# Nanobody mutations at the interface with TM_1557

The target was the MPN domain of UPF0758 protein TM_1557 from Thermotoga maritima.

Target sequence: KLDSSVKVYKYCQEMVYLEREIVKVICLDTKLNVIGENTLTVGTSDRSLIHPRDVFRTAIRANASGVIVVHNHPSGDPTPSKEDRLITERLKQAGEILGVSLVDHVIVSRRGYFSFREEGEL

Starting nanobody, numbered sequentially rather than by an antibody scheme: QVQLVESGGGLVQAGGSLRLSCAASGFTEDIDFMAWFRRAPGKEREFVAAIDLEDDLAFYTDSVKGRFTISRDHAKNTVSLQMNSLRPEDTAVYYCATYVFEPFESYWGQGTRVTVSA

Folding the sequences together gives this model.
Amino acid sequence: KLDSSVKVYKYCQEMVYLEREIVKVICLDTKLNVIGENTLTVGTSDRSLIHPRDVFRTAIRANASGVIVVHNHPSGDPTPSKEDRLITERLKQAGEILGVSLVDHVIVSRRGYFSFREEGEL
Amino acid sequence: QVQLVESGGGLVQAGGSLRLSCAASGFTEDIDFMAWFRRAPGKEREFVAAIDLEDDLAFYTDSVKGRFTISRDHAKNTVSLQMNSLRPEDTAVYYCATYVFEPFESYWGQGTRVTVSA
């Protein structure tokens, strides 16, 4: 049950050591139990790392009412970029239309994490 | 001219069935997903169902599971909501909606009224 950002960070510890950015979609039921997950492929030089269409396709295939989107910063700095903030808003808006809540967006790194929900930015 | 048009609303007795349709036109890119929402008098709009048009997989709110079916029609960019075993609490204006991912916008129809009498 992933009901806190610290649990999400611990759940995704393997991501913090990766040299490349990846995106993981964690699919949740209404009680925040993990019912599926998928790792999305990201481009090495493409600034559009999170593909919202793929997030929601993953969620619907898993019959999920909510998702947590997690990506890592190989730099070690979990501070969201401007692009991270923009895509978070887009995921929130699409989720409201598609019936799949964006429960949180969590950025993980070697030096800690940033949770959009915890910081009041959802 | 981007447009979503609902049809098929009406008055039906409890226990009956009704089929709603939503036709999408004027979109420059393929629509990936279609959704149905409803708004009962005095209440906020709530999610009912969505379908992924790539593989026809559907997702439903709990209160309609087993009674409602969202599906793709033969007509291009048209989906239906088959509503069976209707209850008075299903009375609402039903809206179809979509979210496009380029340029990241939502689109809504004008709604079609469904009234379920006891």

All structures and effects on binding described here were computed, and none has been tested by experiment.

## CDR2 at the target's loop, CDR3 at its helices

The first candidate changed F to Y at position 59, in CDR2, and was predicted to leave binding about the same. Both rings lay against target N63, A64 and S65. The added hydroxyl found no new partner, and the starting sequence remained the best design so far.

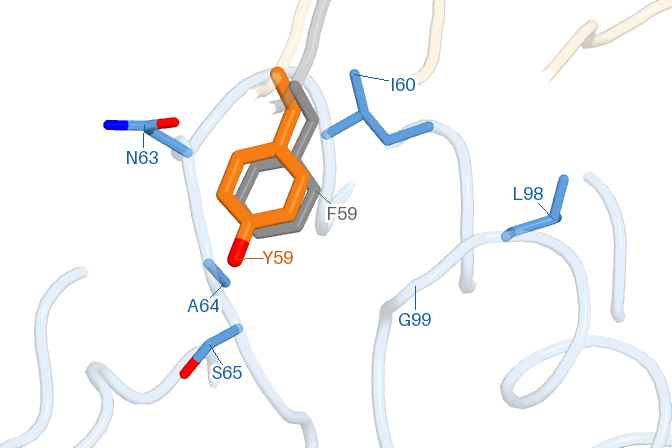
F to Y at position 59 near target N63, A64 and S65, with the old side chain in gray, the new one in orange and target residues in blue. Only one of the repeated predictions is pictured each time, with dashes for its possible hydrogen bonds; the text follows the consensus of the predictions, so the two can differ.

S to T at position 106, in CDR3, was predicted to diminish binding and was dropped. Threonine touched target I97 as serine had, and binder F59 even gained a contact with target V100. The contacts did not explain the decline.

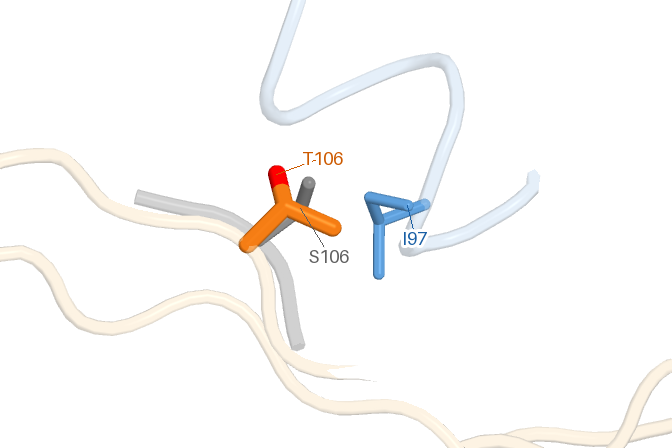
S to T at position 106, beside target I97.

With F to M at position 104, also in CDR3, the nanobody was far less likely to bind, by the model. Methionine still reached target P52 and R90, but contacts shifted elsewhere. Binder F33 lost target F56 and R57, binder F59 lost target N63, and binder L57 picked up target I60. Trading a flat ring for a flexible chain may have altered how the whole nanobody sat, and the mutation was not kept.

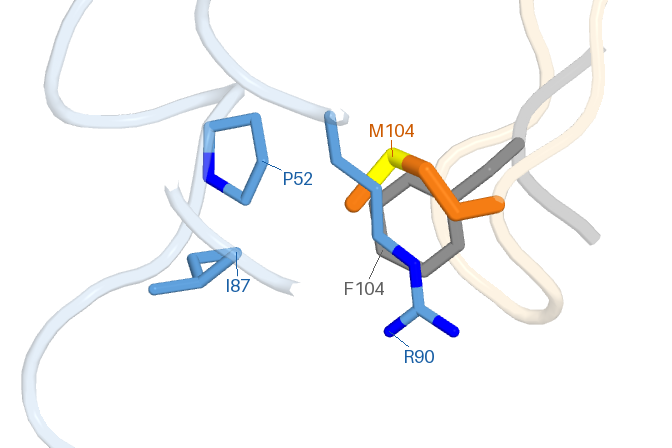
F to M at position 104, with target P52, I87 and R90.

Another CDR3 mutation, F to W at position 101, was predicted to diminish binding sharply. Phenylalanine had nestled among target P52, R53, F56 and A94, spanning two helices. With tryptophan, the model could not place the nanobody reliably. The space was probably too tight for a double ring, and F101 stayed.

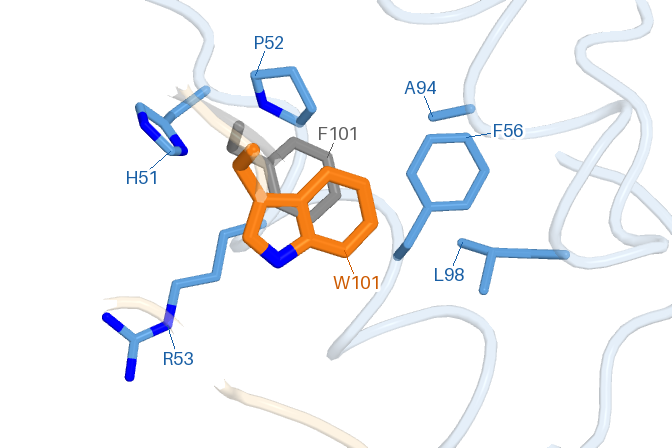
F to W at position 101, among target P52, R53, F56 and A94.

## CDR1 and the arginine-rich helix

The next candidate combined F to V at position 33, in CDR1, with D to S at position 52, in CDR2. By the model, it was much less likely to bind. Binder F33 had covered target F56, R57, I60 and L98, while binder D52 had formed a salt bridge with target R57. The pair removed both a broad nonpolar surface and a complementary charge, and no dependable bound structure emerged. It was discarded without showing which loss mattered more.

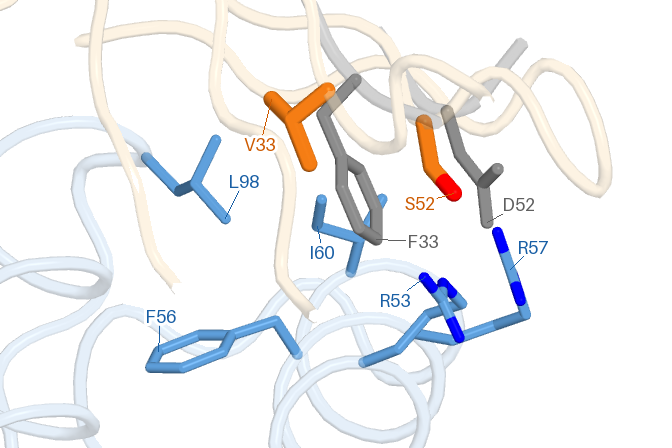
F to V at position 33 and D to S at position 52, overlaid on the earlier design's pose with target F56, R57, I60 and L98.

On its own, F to V at position 33 was also predicted to diminish binding greatly. The complex was again uncertain, even with binder D52 present, so losing the ring was sufficient. Valine is hydrophobic but was probably too short to cover the patch formed by target F56, I60 and L98. F33 was retained.

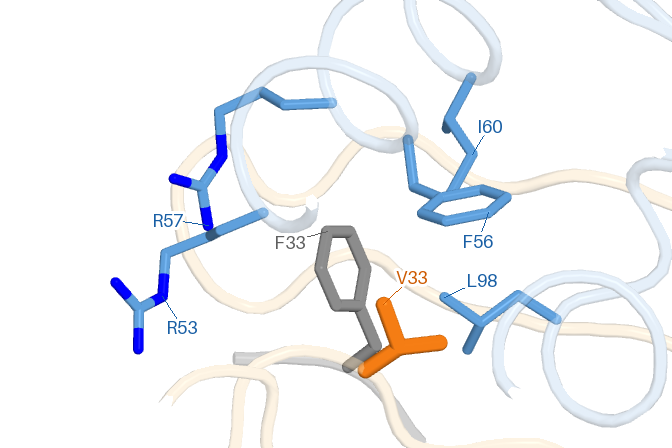
F to V at position 33, overlaid on the earlier design's pose with target F56, R57, I60 and L98.

D to W at position 32, in CDR1, made binding far less likely in the model and was rejected. Aspartate had rested against target R53 and formed salt bridges with both R53 and R57. The tryptophan variant had no trustworthy placement. A bulky neutral ring cannot balance those positive charges, and it may also have crowded the arginines.

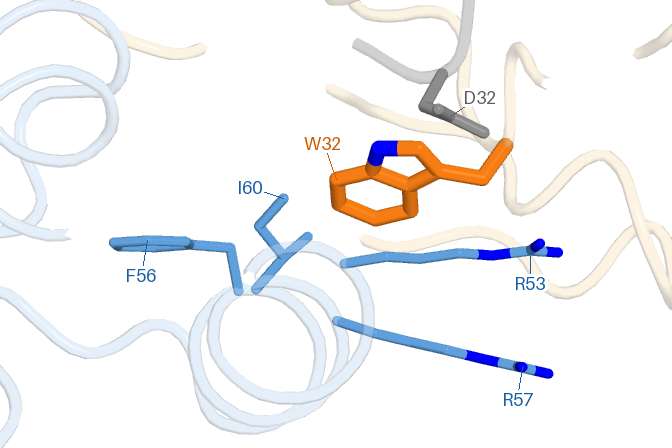
D to W at position 32, with target R53, F56, R57 and I60.

## CDR3 beside target R90 and I97

The candidate carrying F to Q at position 104 was much less likely to bind, by the model, and was set aside. Phenylalanine had offered a flat face to target P52 and R90, whereas glutamine left the binding arrangement unresolved. As with methionine, a flexible chain seemed a poor substitute for a ring, even when it could form hydrogen bonds.

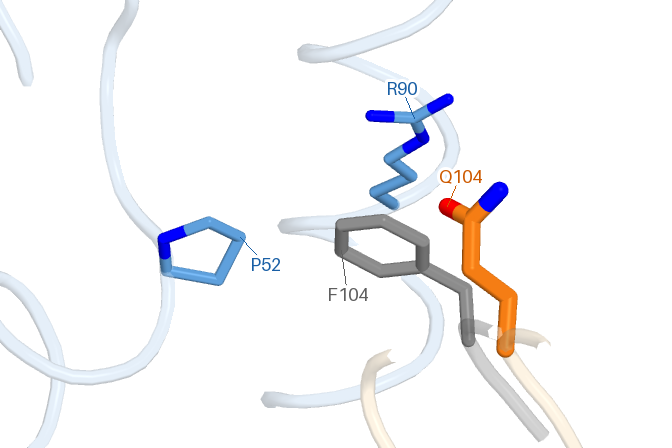
F to Q at position 104, near target P52 and R90.

F to H at position 104 was predicted to boost binding. Histidine gave up the contact with target P52 but stayed against target R90 and formed a hydrogen bond to it. It combines a flat ring, which methionine and glutamine lack, with polar atoms, which phenylalanine lacks, and that combination plausibly suited the arginine. This candidate became the best design so far.

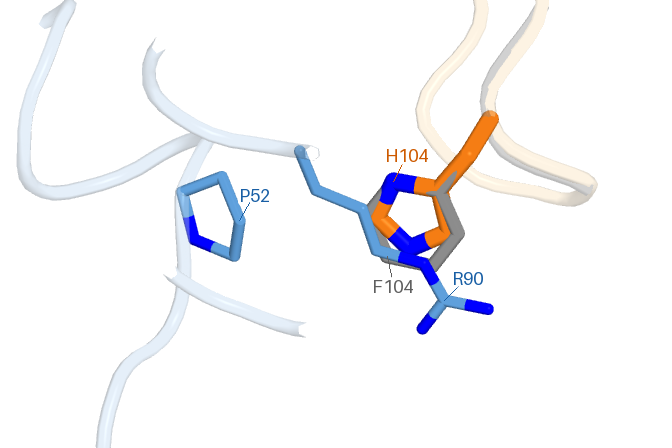
F to H at position 104, near target P52 and R90.

Two CDR3 mutations, T to I at position 98 and H to N at position 104, were together predicted to diminish binding severely. Binder T98 had only grazed target I97, while binder H104 had made the hydrogen bond to target R90. The model found no convincing complex, and neither mutation was kept. Losing the ring at 104 fitted the earlier pattern, but its effect could not be separated from that of the isoleucine.

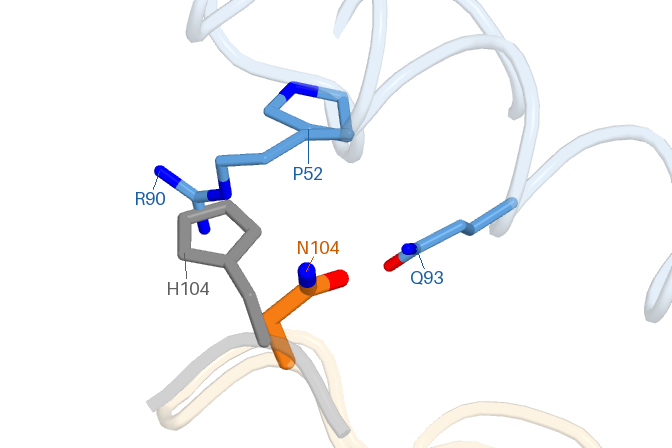
H to N at position 104, with target P52, R90 and Q93.

T to Y at position 98, made alone, left the nanobody far less likely to bind in the model. No reliable bound structure was obtained, and threonine's faint contact with target I97 did not explain so large a loss. One possibility is that a larger side chain disturbed the base of CDR3. T98 stayed.

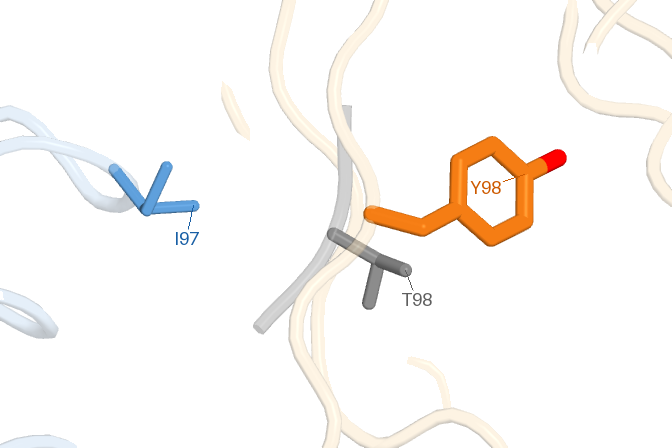
T to Y at position 98, beside target I97.

## CDR2 and the flanks of CDR3

In CDR2, D to E at position 55 together with D to G at position 56 was predicted to boost binding. Glutamate preserved the salt bridge to target R61 and also leaned against target R57. Position 56 made no lasting contact with the target before or after. Elsewhere, binder F33 gained target R53 and binder D52 gained target I60. The longer acid may have reached the arginines more easily, or glycine may have relaxed the turn, but neither was tested alone. Both were carried into the best design so far.

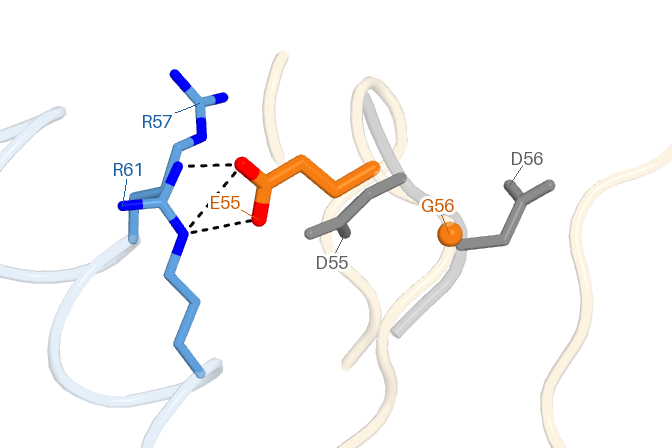
D to E at position 55 and D to G at position 56, with target R57 and R61.

S to A at position 106 made little difference to predicted binding and was not adopted. Alanine maintained the contact with target I97, so the serine hydroxyl appeared dispensable. Alongside the threonine result, this suggested that small size mattered more than polarity here.

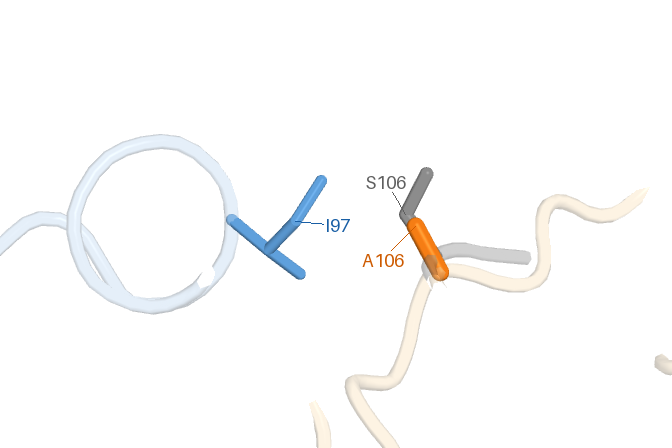
S to A at position 106, beside target I97.

After F to T at position 59, the nanobody was about as likely to bind as before, by the model. Threonine exchanged the ring's contacts with target N63, A64 and S65 for contact with target I60. An aromatic residue therefore seemed unnecessary, although the exchange brought no clear gain and was not kept.

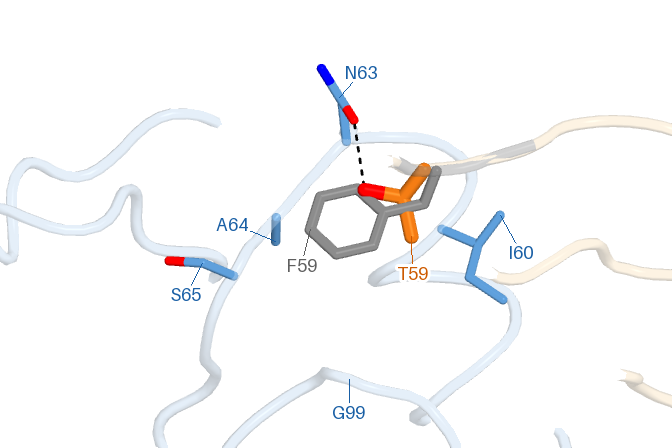
F to T at position 59, with target I60, N63, A64 and S65.

Pairing F to Y at position 59 with Y to W at position 99, in CDR3, was predicted to diminish binding. Tryptophan kept the contacts with target Q93, A94 and I97 and added L98. However, binder Y59 only brushed target N63 and G99, and binder F33 lost target R53. Tyrosine at 59 had been neutral earlier, which cast suspicion on the tryptophan, but that comparison involved a different parent design. Both mutations were dropped.

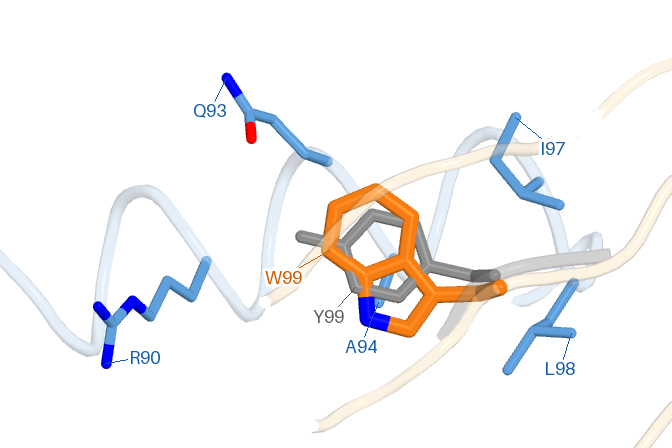
Y to W at position 99, with target Q93, A94, I97 and L98.

## The target surface from R53 to N63

F to D at position 33 was predicted to diminish binding drastically and was rejected. The ring had contacted target R53, F56, R57, I60 and L98, and without it the model settled on no clear complex. Despite the nearby arginines, this site appeared to need a large nonpolar residue. Aspartate is short, like valine, and burying its charge against hydrophobic side chains would carry a further cost.

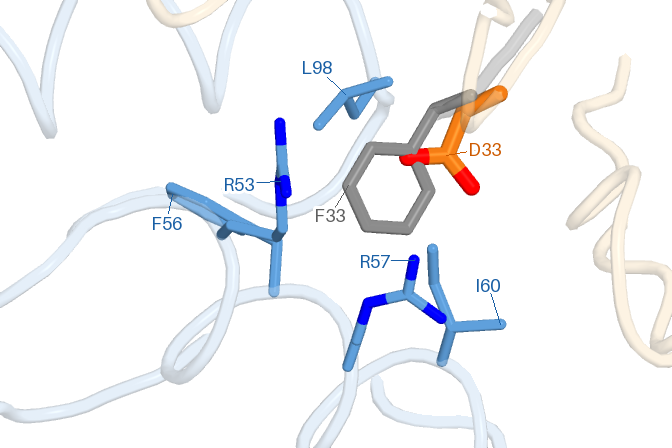
F to D at position 33, among target R53, F56, R57, I60 and L98.

By the model, D to K at position 52 made the nanobody far less likely to bind. Aspartate had paired with target R57 and touched target I60, whereas the lysine variant could not be positioned with confidence. Reversing the charge probably turned attraction to the arginine into repulsion, and D52 was retained.

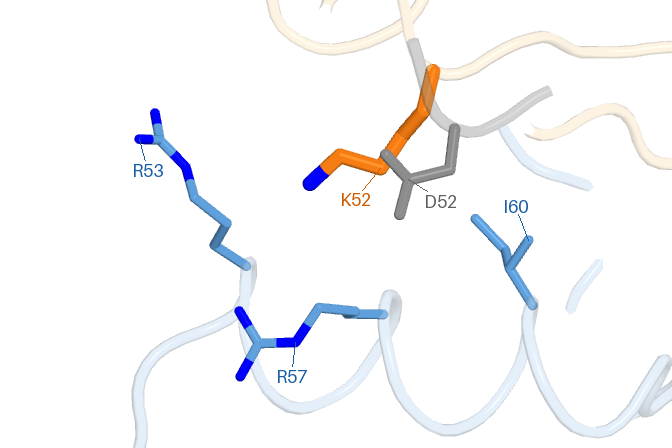
D to K at position 52, with target R53, R57 and I60.

F to I at position 59 produced a candidate that was more likely to bind, by the model. Isoleucine kept the contact with target N63, released A64 and S65, and settled against target I60. Binder A50 also gained target L98, although binder E54 lost its salt bridge to target R57. Threonine had reached I60 too without a clear benefit, so the larger, fully nonpolar branched side chain may have made the difference. This became the best design so far.

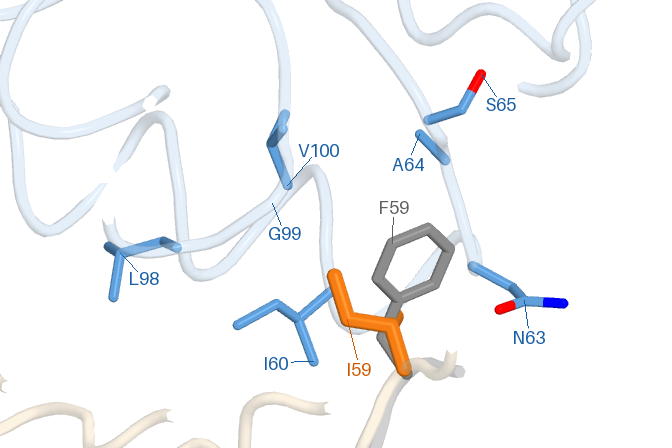
F to I at position 59, with target I60, N63, A64, S65 and L98.

D to E at position 32 left predicted binding essentially unchanged and was not carried forward. Either acid lay against target R53 and formed a salt bridge with it. Binder E102 gained a salt bridge to the same arginine, with no evident benefit. Given the tryptophan result, charge seemed to matter more at position 32 than the exact length of the acid.

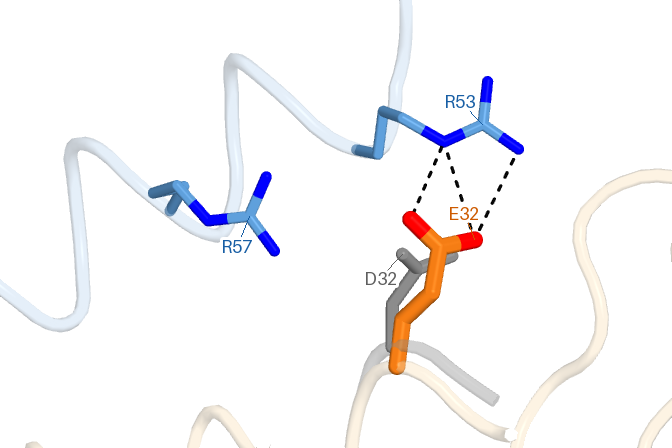
D to E at position 32, with target R53 and R57.

## The whole interface

The best design overall carried D to E at position 55, D to G at position 56, F to I at position 59 and F to H at position 104. By the model, it was far more likely to bind than the starting nanobody, and its interface was predicted with confidence. In this structure binder Y99 formed a hydrogen bond to target Q93. Binder H104 still lay against target R90, but its hydrogen bond was absent, so that bond was an uncertain explanation for histidine's advantage.

Final sequence: QVQLVESGGGLVQAGGSLRLSCAASGFTEDIDFMAWFRRAPGKEREFVAAIDLEEGLAIYTDSVKGRFTISRDHAKNTVSLQMNSLRPEDTAVYYCATYVFEPHESYWGQGTRVTVSA

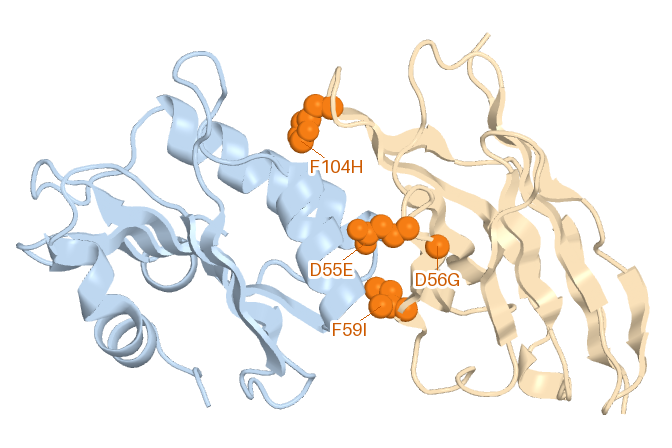
The whole final complex, with the target in pale blue, the binder in pale orange and the side chains that differ from the start as orange spheres.

The predictions favored an aromatic center, with binder F33 and F101 covering the nonpolar surface around target F56. Binder Y99 and framework residues F37, F47 and W108 extended that cover over target I97 and L98, although the framework residues were never varied. Alongside this center, acids at binder positions 32, 52 and 55 matched target R53, R57 and R61. Toward the edges, the model preferred a polar ring at 104, a branched hydrophobic residue at 59 and a small residue at 106.

The changes to avoid, by the same predictions, were shrinking binder F33, enlarging F101 or T98, replacing the ring at 104 with a flexible chain, and putting a bulky neutral residue at 32 or a positive one at 52.